How does a protein grip a surface where small, greasy side chains lie next to exposed carboxylates? Nonpolar patches favor being covered, whereas an acid gives up its water reluctantly unless it receives a polar partner in return. A nanobody faces both demands on the helices and loops of our target, the HPr-rel-A system PqqD family peptide chaperone from an unclassified Sphingobium.

Target sequence: MTVPTRYRAAPATDLIVRALDDITLIYHRPSSQTHMVASPVPEILDALRTTPLTAPLPEREGPGVGSERSEPPAHATQTPAQILTTLSTHFDLGDPATARPVIAAHLEEMVALGLIHRA

Starting nanobody: QVQLQESGGGLVQAGGSLRLSCAASGQTSGIDFMGWFRQAPGKEREFVALISMSVGVTYYADSVQGRFTISRDNAETTVYLQMNSLKPEDTAVYYCAAYSRYRSGSRKLIDYWGQGTQVTVSS

Here is the predicted structure of the unmutated complex.
């Protein structure tokens, strides 16, 4: 029995993202490196930068939410399964049993590049 | 447009080792990941290991972590699976898989599969 690894996007201030035709350029400020990436990497990054609507108690958000907050909200973390679900709105991923490990492998590659972090 | 050829399967006693190879040919420059799945009789195909062809990051199923090692040879577009401490439950047909990067206009994960190589671990 294992607990799935969770991931979160690198801080927004760490990355400059520019989409081109078939590729996306991602400049990683802390390393001063530019990465040229293709789908599904940009879509994975977008999925991690969006707060999931299915998060517990999103209805608690109303006028004055975060009334004691003086800092940006923490980013939600996600598992490969959650990310795969989001990606299915963009791509035909086929059998989830074979697609999920591929998405997980992409996530580990993105960790190695500094684009995302393990939670 | 990508062909995968597995080799190295066979019969081995429990506790033994085998090394599988998978060579890719054809339009291999667009392959992002290569790796292995396996399927035992009467069971669904299950993930074993993947390696990133560009960065070399590895990812393993929990059931093989610590016993199996995936590695690559980018000059030959070949991956290897070193299988140590083999158990009877590792008996399966092992399939090589390769995953191509998406291209403009594609909305489908593009994967390629080998024909499979039998691994049998006797108790």
């Amino acid at each position: 029995m294992t607990v799935p690894t969770r991931y979160r996007a690198a801080p927004a201030t760490d990355l400059i993202v520019r989409a081109l035709d078939d590729i996306t350029l991602i400049y990683h400020r802390p390393s001063s490196q530019t990465h040229m990436v293709a789908s599904p990497v940009p879509e994975i990054l977008d999925a991690l930068r969006t707060t999931p609507l299915t998060a517990p108690l999103p209805e608690r958000e109303g006028p004055g939410v975060g009334s004691e907050r003086s800092e940006p909200p923490a980013h939600a973390t996600q598992t490969p399964a959650q990310i795969l679900t989001t990606l299915s709105t963009h791509f035909d991923l086929g059998d989830p049993a074979t697609a999920r490990p591929v998405i997980a492998a992409h996530l580990e590659e993105m960790v190695a590049l500094g684009l995302i972090h393990r939670a | 447009q990508v062909q995968l050829q597995e080799s190295g399967g066979g019969l081995v006693q429990a506790g033994g080792s085998l090394r599988l190879s998978c060579a890719a040919s054809g339009q291999t420059s667009g392959i992002d990941f290569m790796g292995w799945f396996r399927q035992a009789p009467g069971k669904e195909r299950e993930f074993v290991a993947l390696i990133s062809m560009s960065v070399g990051v590895t990812y393993y199923a929990d059931s093989v972590q610590g016993r199996f090692t995936i590695s690559r040879d980018n000059a030959e577009t070949t991956v290897y699976l070193q299988m140590n401490s083999l158990k009877p439950e590792d008996t399966a047909v092992y399939y090589c898989a390769a995953y191509s990067r998406y291209r403009s206009g594609s909305r489908k994960l593009i994967d390629y599969w080998g024909q499979g190589t039998q691994v049998t671990v006797s108790s």

Every structure here is computed, and every binding outcome is inferred from those models without any measurement. Residues are numbered sequentially along each chain, not by an antibody scheme, and belong to the nanobody unless assigned to the target. Each design is built on and compared with the best design so far, initially the starting nanobody.

What does Ser52Arg/Leu109Asn do? Ser52 in CDR2 hydrogen-bonds to target Glu109, while Leu109 in CDR3 touches target Ala99 and pairs backbones with target Asp92.

Prediction: The modelled interaction gets much weaker. Arg52 forms a salt bridge with target Glu109, but Ser54 loses its hydrogen bond to that acid. Asn109 keeps the backbone pairing and trades target Ala99 for Leu93. The new charge pair probably cannot repay the disturbed bonding and packing.

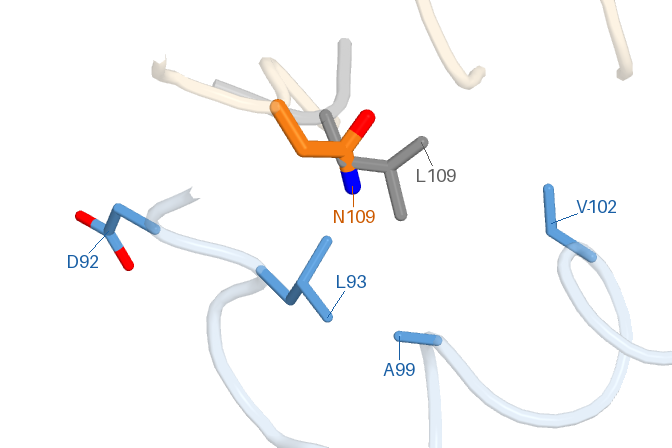
Leu109Asn is shown with the old side chain in gray, the new one in orange, and target Asp92, Leu93, Ala99 and Val102 in blue. Dashes in these pictures mark polar contacts in a single prediction; only those that persist from model to model count as bonds in the text.

How about Ser52Thr/Tyr102Leu? It adds a methyl group to the same serine and replaces a CDR3 ring that rests on target Ser39, Pro40 and Phe91.

Prediction: This design is predicted to bind far worse. Leu102 reaches the same patch, but Thr52 lies against target Glu109 without hydrogen-bonding to it. Leaving that acid short of a partner may be part of the cost.

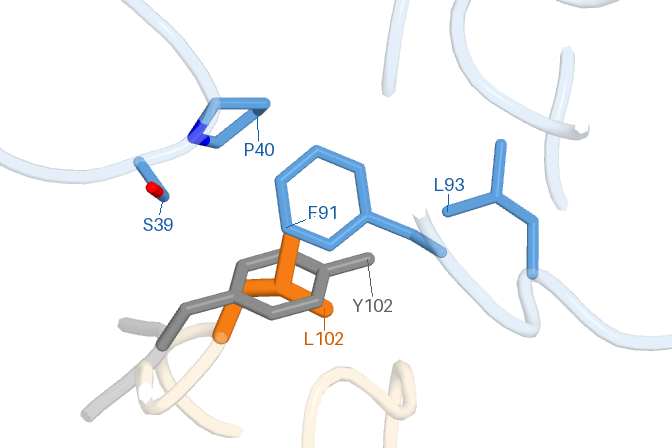
Tyr102Leu is shown with target Ser39, Pro40, Phe91 and Leu93.

What happens when Tyr59Arg/Tyr99Asp exchanges rings for charges? Tyr59 in CDR2 covers target Pro101, Ala104 and Ala105, and Tyr99 in CDR3 meets target Val102.

Prediction: The pair is predicted to destabilize the complex greatly. Arg59 lets go of target Pro101, Asp99 only grazes target His106, and Arg107 and Lys108 lose their hold on target Asp92. Charged groups seem poor replacements for rings over this nonpolar stretch of helix.

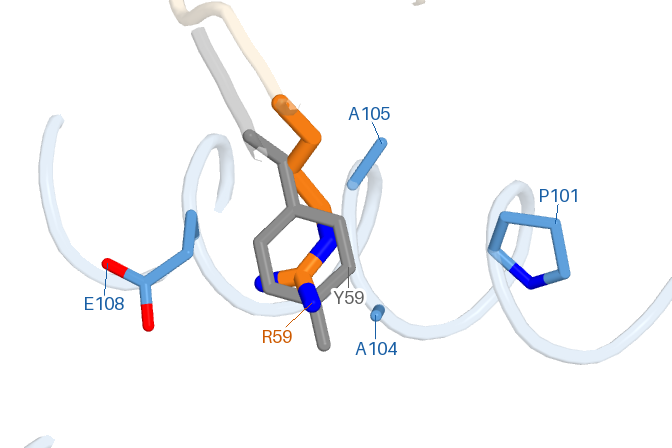
Tyr59Arg appears beside target Pro101, Ala104, Ala105 and Glu108.

Where does Phe33Tyr/Ser106Val lead? Phe33 in CDR1 sits against target Ala105, His106 and Glu109, while Ser106 in CDR3 has no lasting contact.

Prediction: It is predicted to impair binding severely. The nanobody cannot be placed reliably on the target, so there are no new contacts to explain the result.

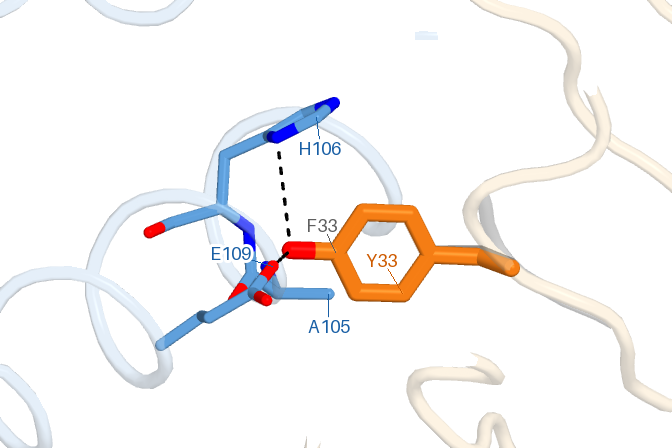
Phe33Tyr is drawn with target Ala105, His106 and Glu109.

What would you expect from Ser52Ala/Tyr59Met? It removes a hydroxyl bonded to target Glu109 and puts a flexible chain in place of the ring over target Pro101, Ala104 and Ala105.

Prediction: The modelled interaction gets weaker. Ala52 scarcely reaches the glutamate, and Met59 keeps the alanines but misses the proline. Either the lost hydrogen bond or the reduced cover could be responsible.

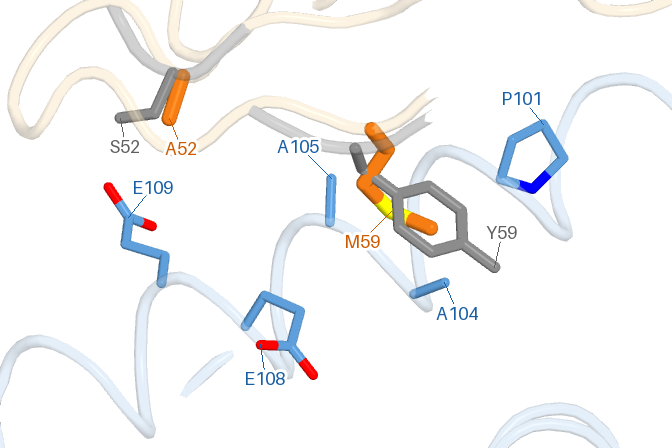
Ser52Ala/Tyr59Met is shown with target Pro101, Ala104, Ala105, Glu108 and Glu109.

How does CDR3 respond to Tyr102Ile/Ser104Arg? Tyr102 lies on target Ser39, Pro40 and Phe91, and Ser104 hydrogen-bonds to target Asp22 through both side chain and backbone.

Prediction: This design is predicted to bind better and becomes the best design so far, with both substitutions carried forward. Ile102 holds the same patch. Arg104 forms a salt bridge with target Asp22 and hydrogen-bonds to the backbone of target Leu20 and Asp21. A compact hydrophobe and a cation beside an acidic loop both make chemical sense, but their contributions cannot be separated here.

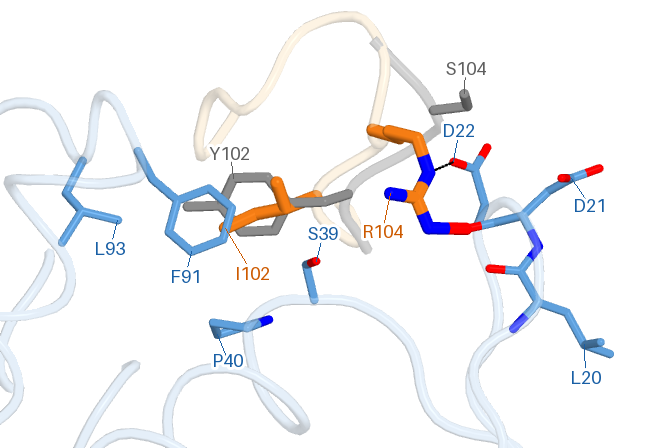
Tyr102Ile/Ser104Arg appears with target Leu20, Asp21, Asp22, Ser39, Pro40 and Phe91.

What follows from Val57Ile/Ile102Met? Val57 in CDR2 leans on target Glu108 and Glu109, and Ile102 on target Ser39, Pro40 and Phe91.

Prediction: These substitutions are predicted to impair binding sharply. Met102 retains the patch, but Ile57 makes no consistent contact, Ser54 loses its bond to target Glu109, and Leu50 and Tyr59 lose some packing. Even conservative changes can apparently unsettle the fit of CDR2.

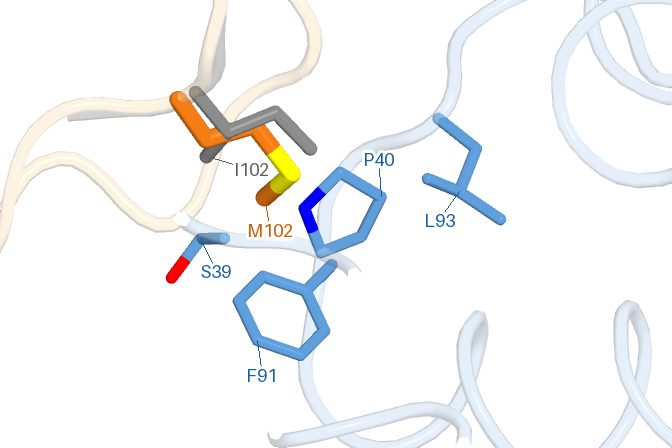
Ile102Met is drawn beside target Ser39, Pro40, Phe91 and Leu93.

What do the new rings of Lys108Tyr/Leu109Tyr bring to CDR3? Lys108 touches target Asp92, while Leu109 pairs with that residue's backbone and contacts target Leu93 and Ala99.

Prediction: They are predicted to destabilize the complex. The nanobody shifts, and Tyr108 takes over target Ser39, Pro40 and Phe91 from Ile102. Tyr109 moves to target Val102 and hydrogen-bonds to target His106, leaving Ser106 to pair with target Asp92. The rings seem to rearrange the interface more than they enlarge it.

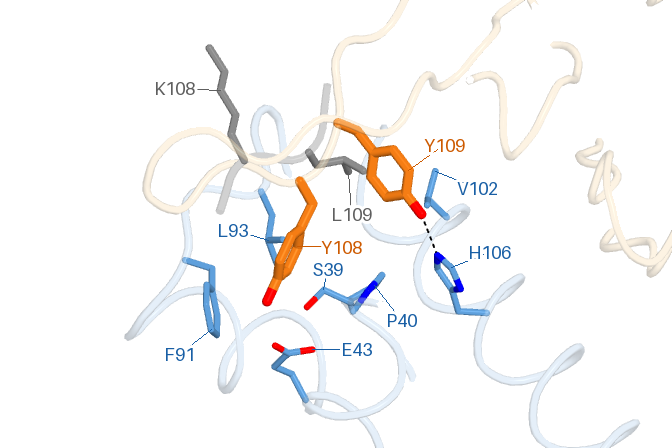
Lys108Tyr/Leu109Tyr is shown with target Ser39, Pro40, Phe91, Leu93, Val102 and His106.

Which way does Tyr59Phe/Asp111Tyr go? Tyr59 spans target Pro101, Ala104 and Ala105, whereas Asp111 in CDR3 just brushes target Thr98.

Prediction: The design is predicted to bind worse. Tyr111 rests against target Leu93 and Thr98 and hydrogen-bonds to the target's backbone, yet Phe59 retains only target Ala104. Lost cover on the helix may outweigh the added contacts.

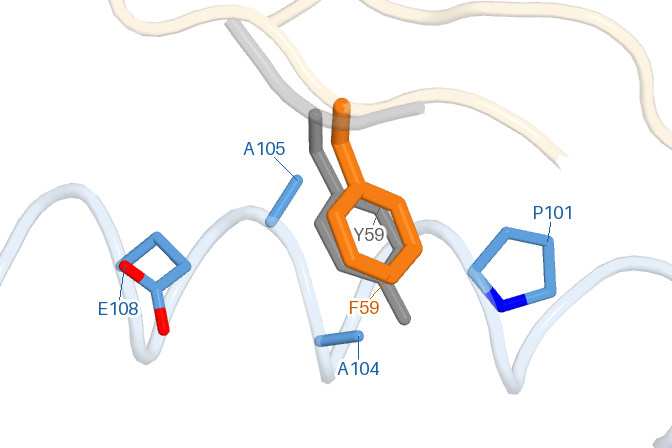
Tyr59Phe appears with target Pro101, Ala104, Ala105 and Glu108.

What if Tyr99Lys/Arg107Met moves a positive charge within CDR3? Tyr99 contacts target Val102 and bonds to the backbone of target Thr98. Arg107 lies on target Phe91 and bonds to the backbone of target His90 and Asp92.

Prediction: The modelled interaction is essentially unchanged, and neither substitution is kept. Lys99 meets target Val102 and His106. Met107 gives up the hydrogen bonds and settles against target Pro40, Glu43, Phe91 and Leu93, while Ile102 loses part of that patch. Gains and losses plausibly cancel.

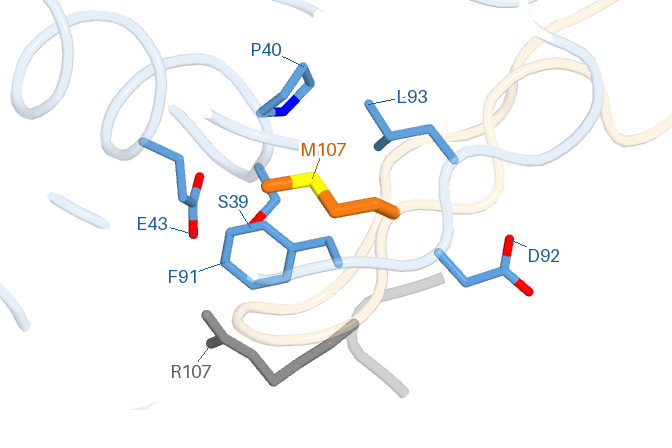
Arg107Met, with the old binder laid onto the new pose, is shown near target Pro40, Glu43, Phe91, Asp92 and Leu93.

How does Arg101Lys/Arg104Leu fare? In CDR3, Arg101 skims target Ala38, and Arg104 makes its salt bridge with target Asp22 along with bonds to the neighboring backbone.

Prediction: It is predicted to bind about equally well, so the best design so far stands. Lys101 has no stable partner, while Leu104 lies against target Asp22 and preserves the bond from its own backbone. This suggests that the salt bridge is dispensable, however attractive it looks.

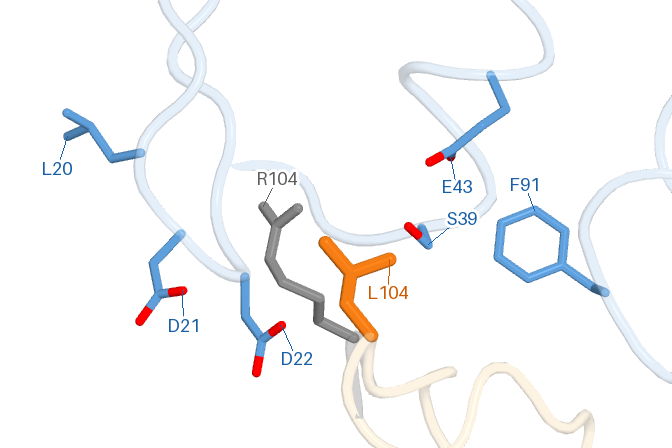
Arg104Leu is drawn with target residues including Leu20, Asp21 and Asp22.

What comes of Val55Leu/Tyr99Phe? Val55 in CDR2 touches target Glu109, and Tyr99 sits on target Val102 while hydrogen-bonding to the backbone of target Thr98.

Prediction: The pair is predicted to improve binding, and both substitutions join the best design so far. Leu55 keeps target Glu109 and extends to target Leu113. Phe99 rests on target Thr98 and Val102 without the hydrogen bond, and Leu109 also reaches that valine. Broader nonpolar contact is the likely reason, though neither substitution is tested alone.

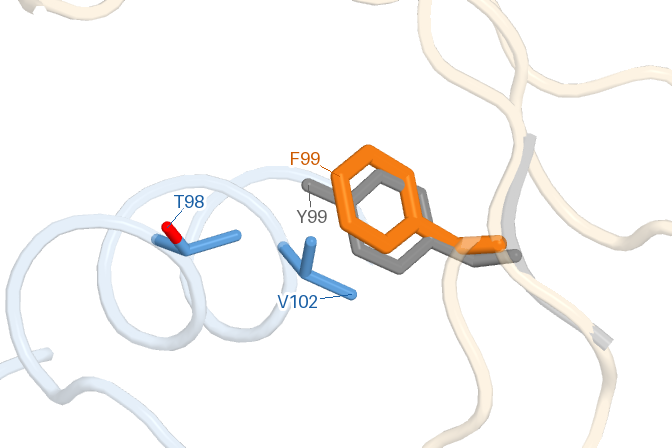
Tyr99Phe appears beside target Thr98 and Val102.

What is the effect of Asp32Ser/Ser100Gly? Asp32 in CDR1 makes only glancing contact with target His106, and Ser100 in CDR3 has no regular partner on the target.

Prediction: Modelled binding stays about level, and the pair is not carried forward. Neither new residue engages the target, which probably explains the indifference.

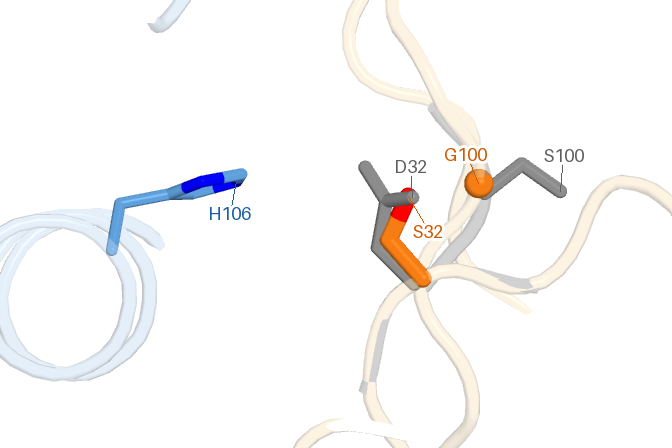
Asp32Ser/Ser100Gly is shown with target His106.

And Asp32Ser/Ser52Thr? The same substitution near target His106 now accompanies a change to a serine that hydrogen-bonds to target Glu109.

Prediction: The modelled interaction gets weaker. Ser32 again stays clear of the target, and its presence in the previous, neutral design casts suspicion on Thr52. Yet the threonine keeps the hydrogen bond this time, so the contacts do not explain the loss.

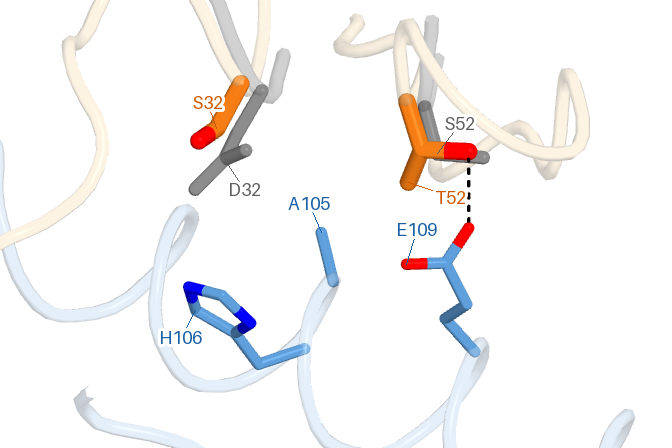
Asp32Ser/Ser52Thr is drawn with target Ala105, His106 and Glu109.

How does the helix receive Phe33Gln/Ser52His? Phe33 now covers target Ala105 and His106, close to where Ser52 bonds to target Glu109.

Prediction: The complex is predicted to be about as stable as before, and the best design so far stays. Gln33 hydrogen-bonds to target His106 and the backbone of target Val102. His52 bonds to target Glu109 and the backbone of target Ala105, although Ser54 loses its bond. One polar network seems to replace another, so position 52 need not always be small.

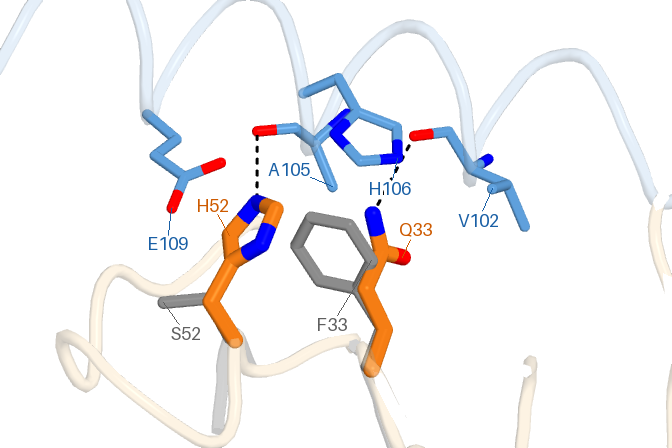
Phe33Gln/Ser52His appears with target Val102, Ala105, His106 and Glu109.

What should Leu50Ser/Ile102Leu do? Leu50 in CDR2 lies across target Pro101, Val102 and Ala105, and Ile102 occupies the patch formed by target Ser39, Pro40 and Phe91.

Prediction: It is predicted to impair binding. Leu102 keeps the patch and adds a backbone hydrogen bond with target Ser39, but Ser50 hardly reaches even target Ala105. Uncovering the nonpolar helix face is a likely cost.

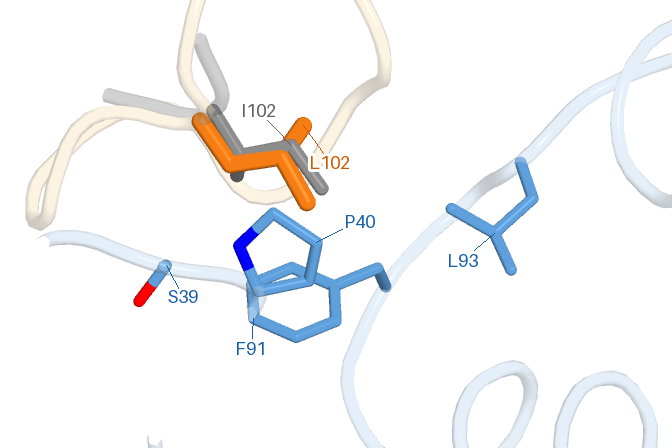
Ile102Leu is shown beside target Ser39, Pro40, Phe91 and Leu93.

What do you make of Leu55Lys/Arg107Tyr? Leu55 contacts target Glu109 and Leu113, while Arg107 rests on target Phe91 and bonds to the backbone of target His90 and Asp92.

Prediction: This design is predicted to bind much worse. Lys55 keeps the same neighbors but forms no salt bridge with the glutamate, and Tyr107 loses the bond to target His90 while retaining the other contacts. An unpaired charge beside a leucine and a missing hydrogen bond may both contribute.

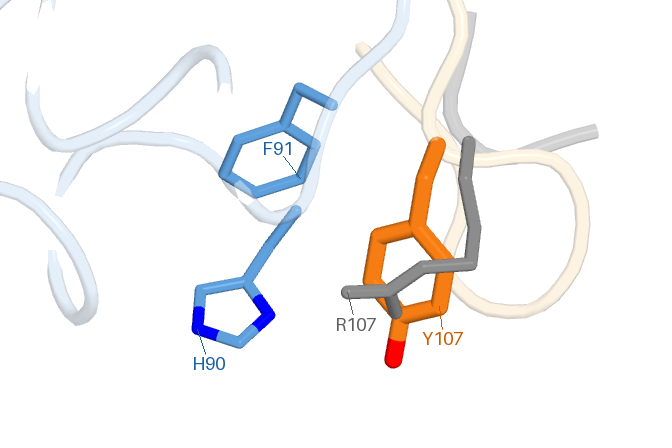
Arg107Tyr is drawn with target His90 and Phe91.

The best design overall is Val55Leu/Tyr99Phe/Tyr102Ile/Ser104Arg, which has a confidently modelled interface and is predicted to bind better than the starting nanobody.

Final sequence: QVQLQESGGGLVQAGGSLRLSCAASGQTSGIDFMGWFRQAPGKEREFVALISMSLGVTYYADSVQGRFTISRDNAETTVYLQMNSLKPEDTAVYYCAAFSRIRRGSRKLIDYWGQGTQVTVSS

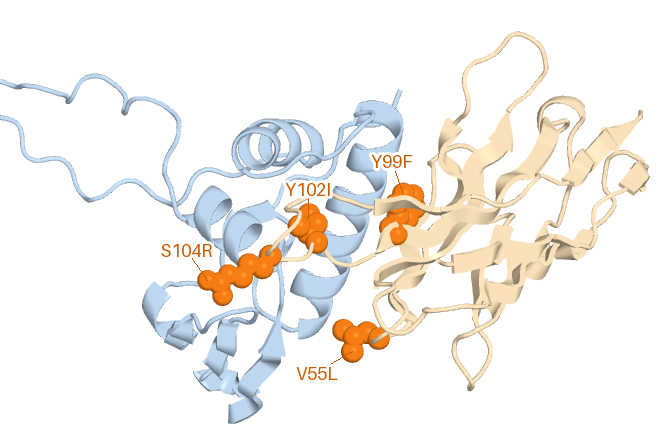
The whole final complex has the target in pale blue and the nanobody in pale orange, with side chains that differ from the start as orange spheres.

So what does this target want from a binder? The substitutions come in pairs, so preferences at single positions remain inferences. The predictions favor nonpolar cover over target Thr98, Pro101, Val102, Ala104 and Ala105, supplied by Phe33, Leu50, Tyr59 and Phe99 together with framework Phe37, Phe47 and Trp113. Around target Glu109 they favor hydrogen-bond donors, Ser52 and Ser54, flanked by Val57 and by a leucine at 55 that reaches target Leu113. Glutamine at 33 with histidine at 52 is a comparable alternative.

In CDR3, the predictions favor isoleucine at 102 against target Pro40 and Phe91, with Arg107 and Leu109 pairing along the backbone of target Asp92. Position 104 accepts arginine or leucine, both of which keep a backbone bond to target Asp22. The predictions argue against shrinking Leu50, replacing Tyr59, putting an acid at 99, placing threonine, alanine or arginine at 52, and adding rings at both 108 and 109. Nor does a cation beside a target acid guarantee a predicted gain, so judge each new contact together with the packing and hydrogen bonds it displaces.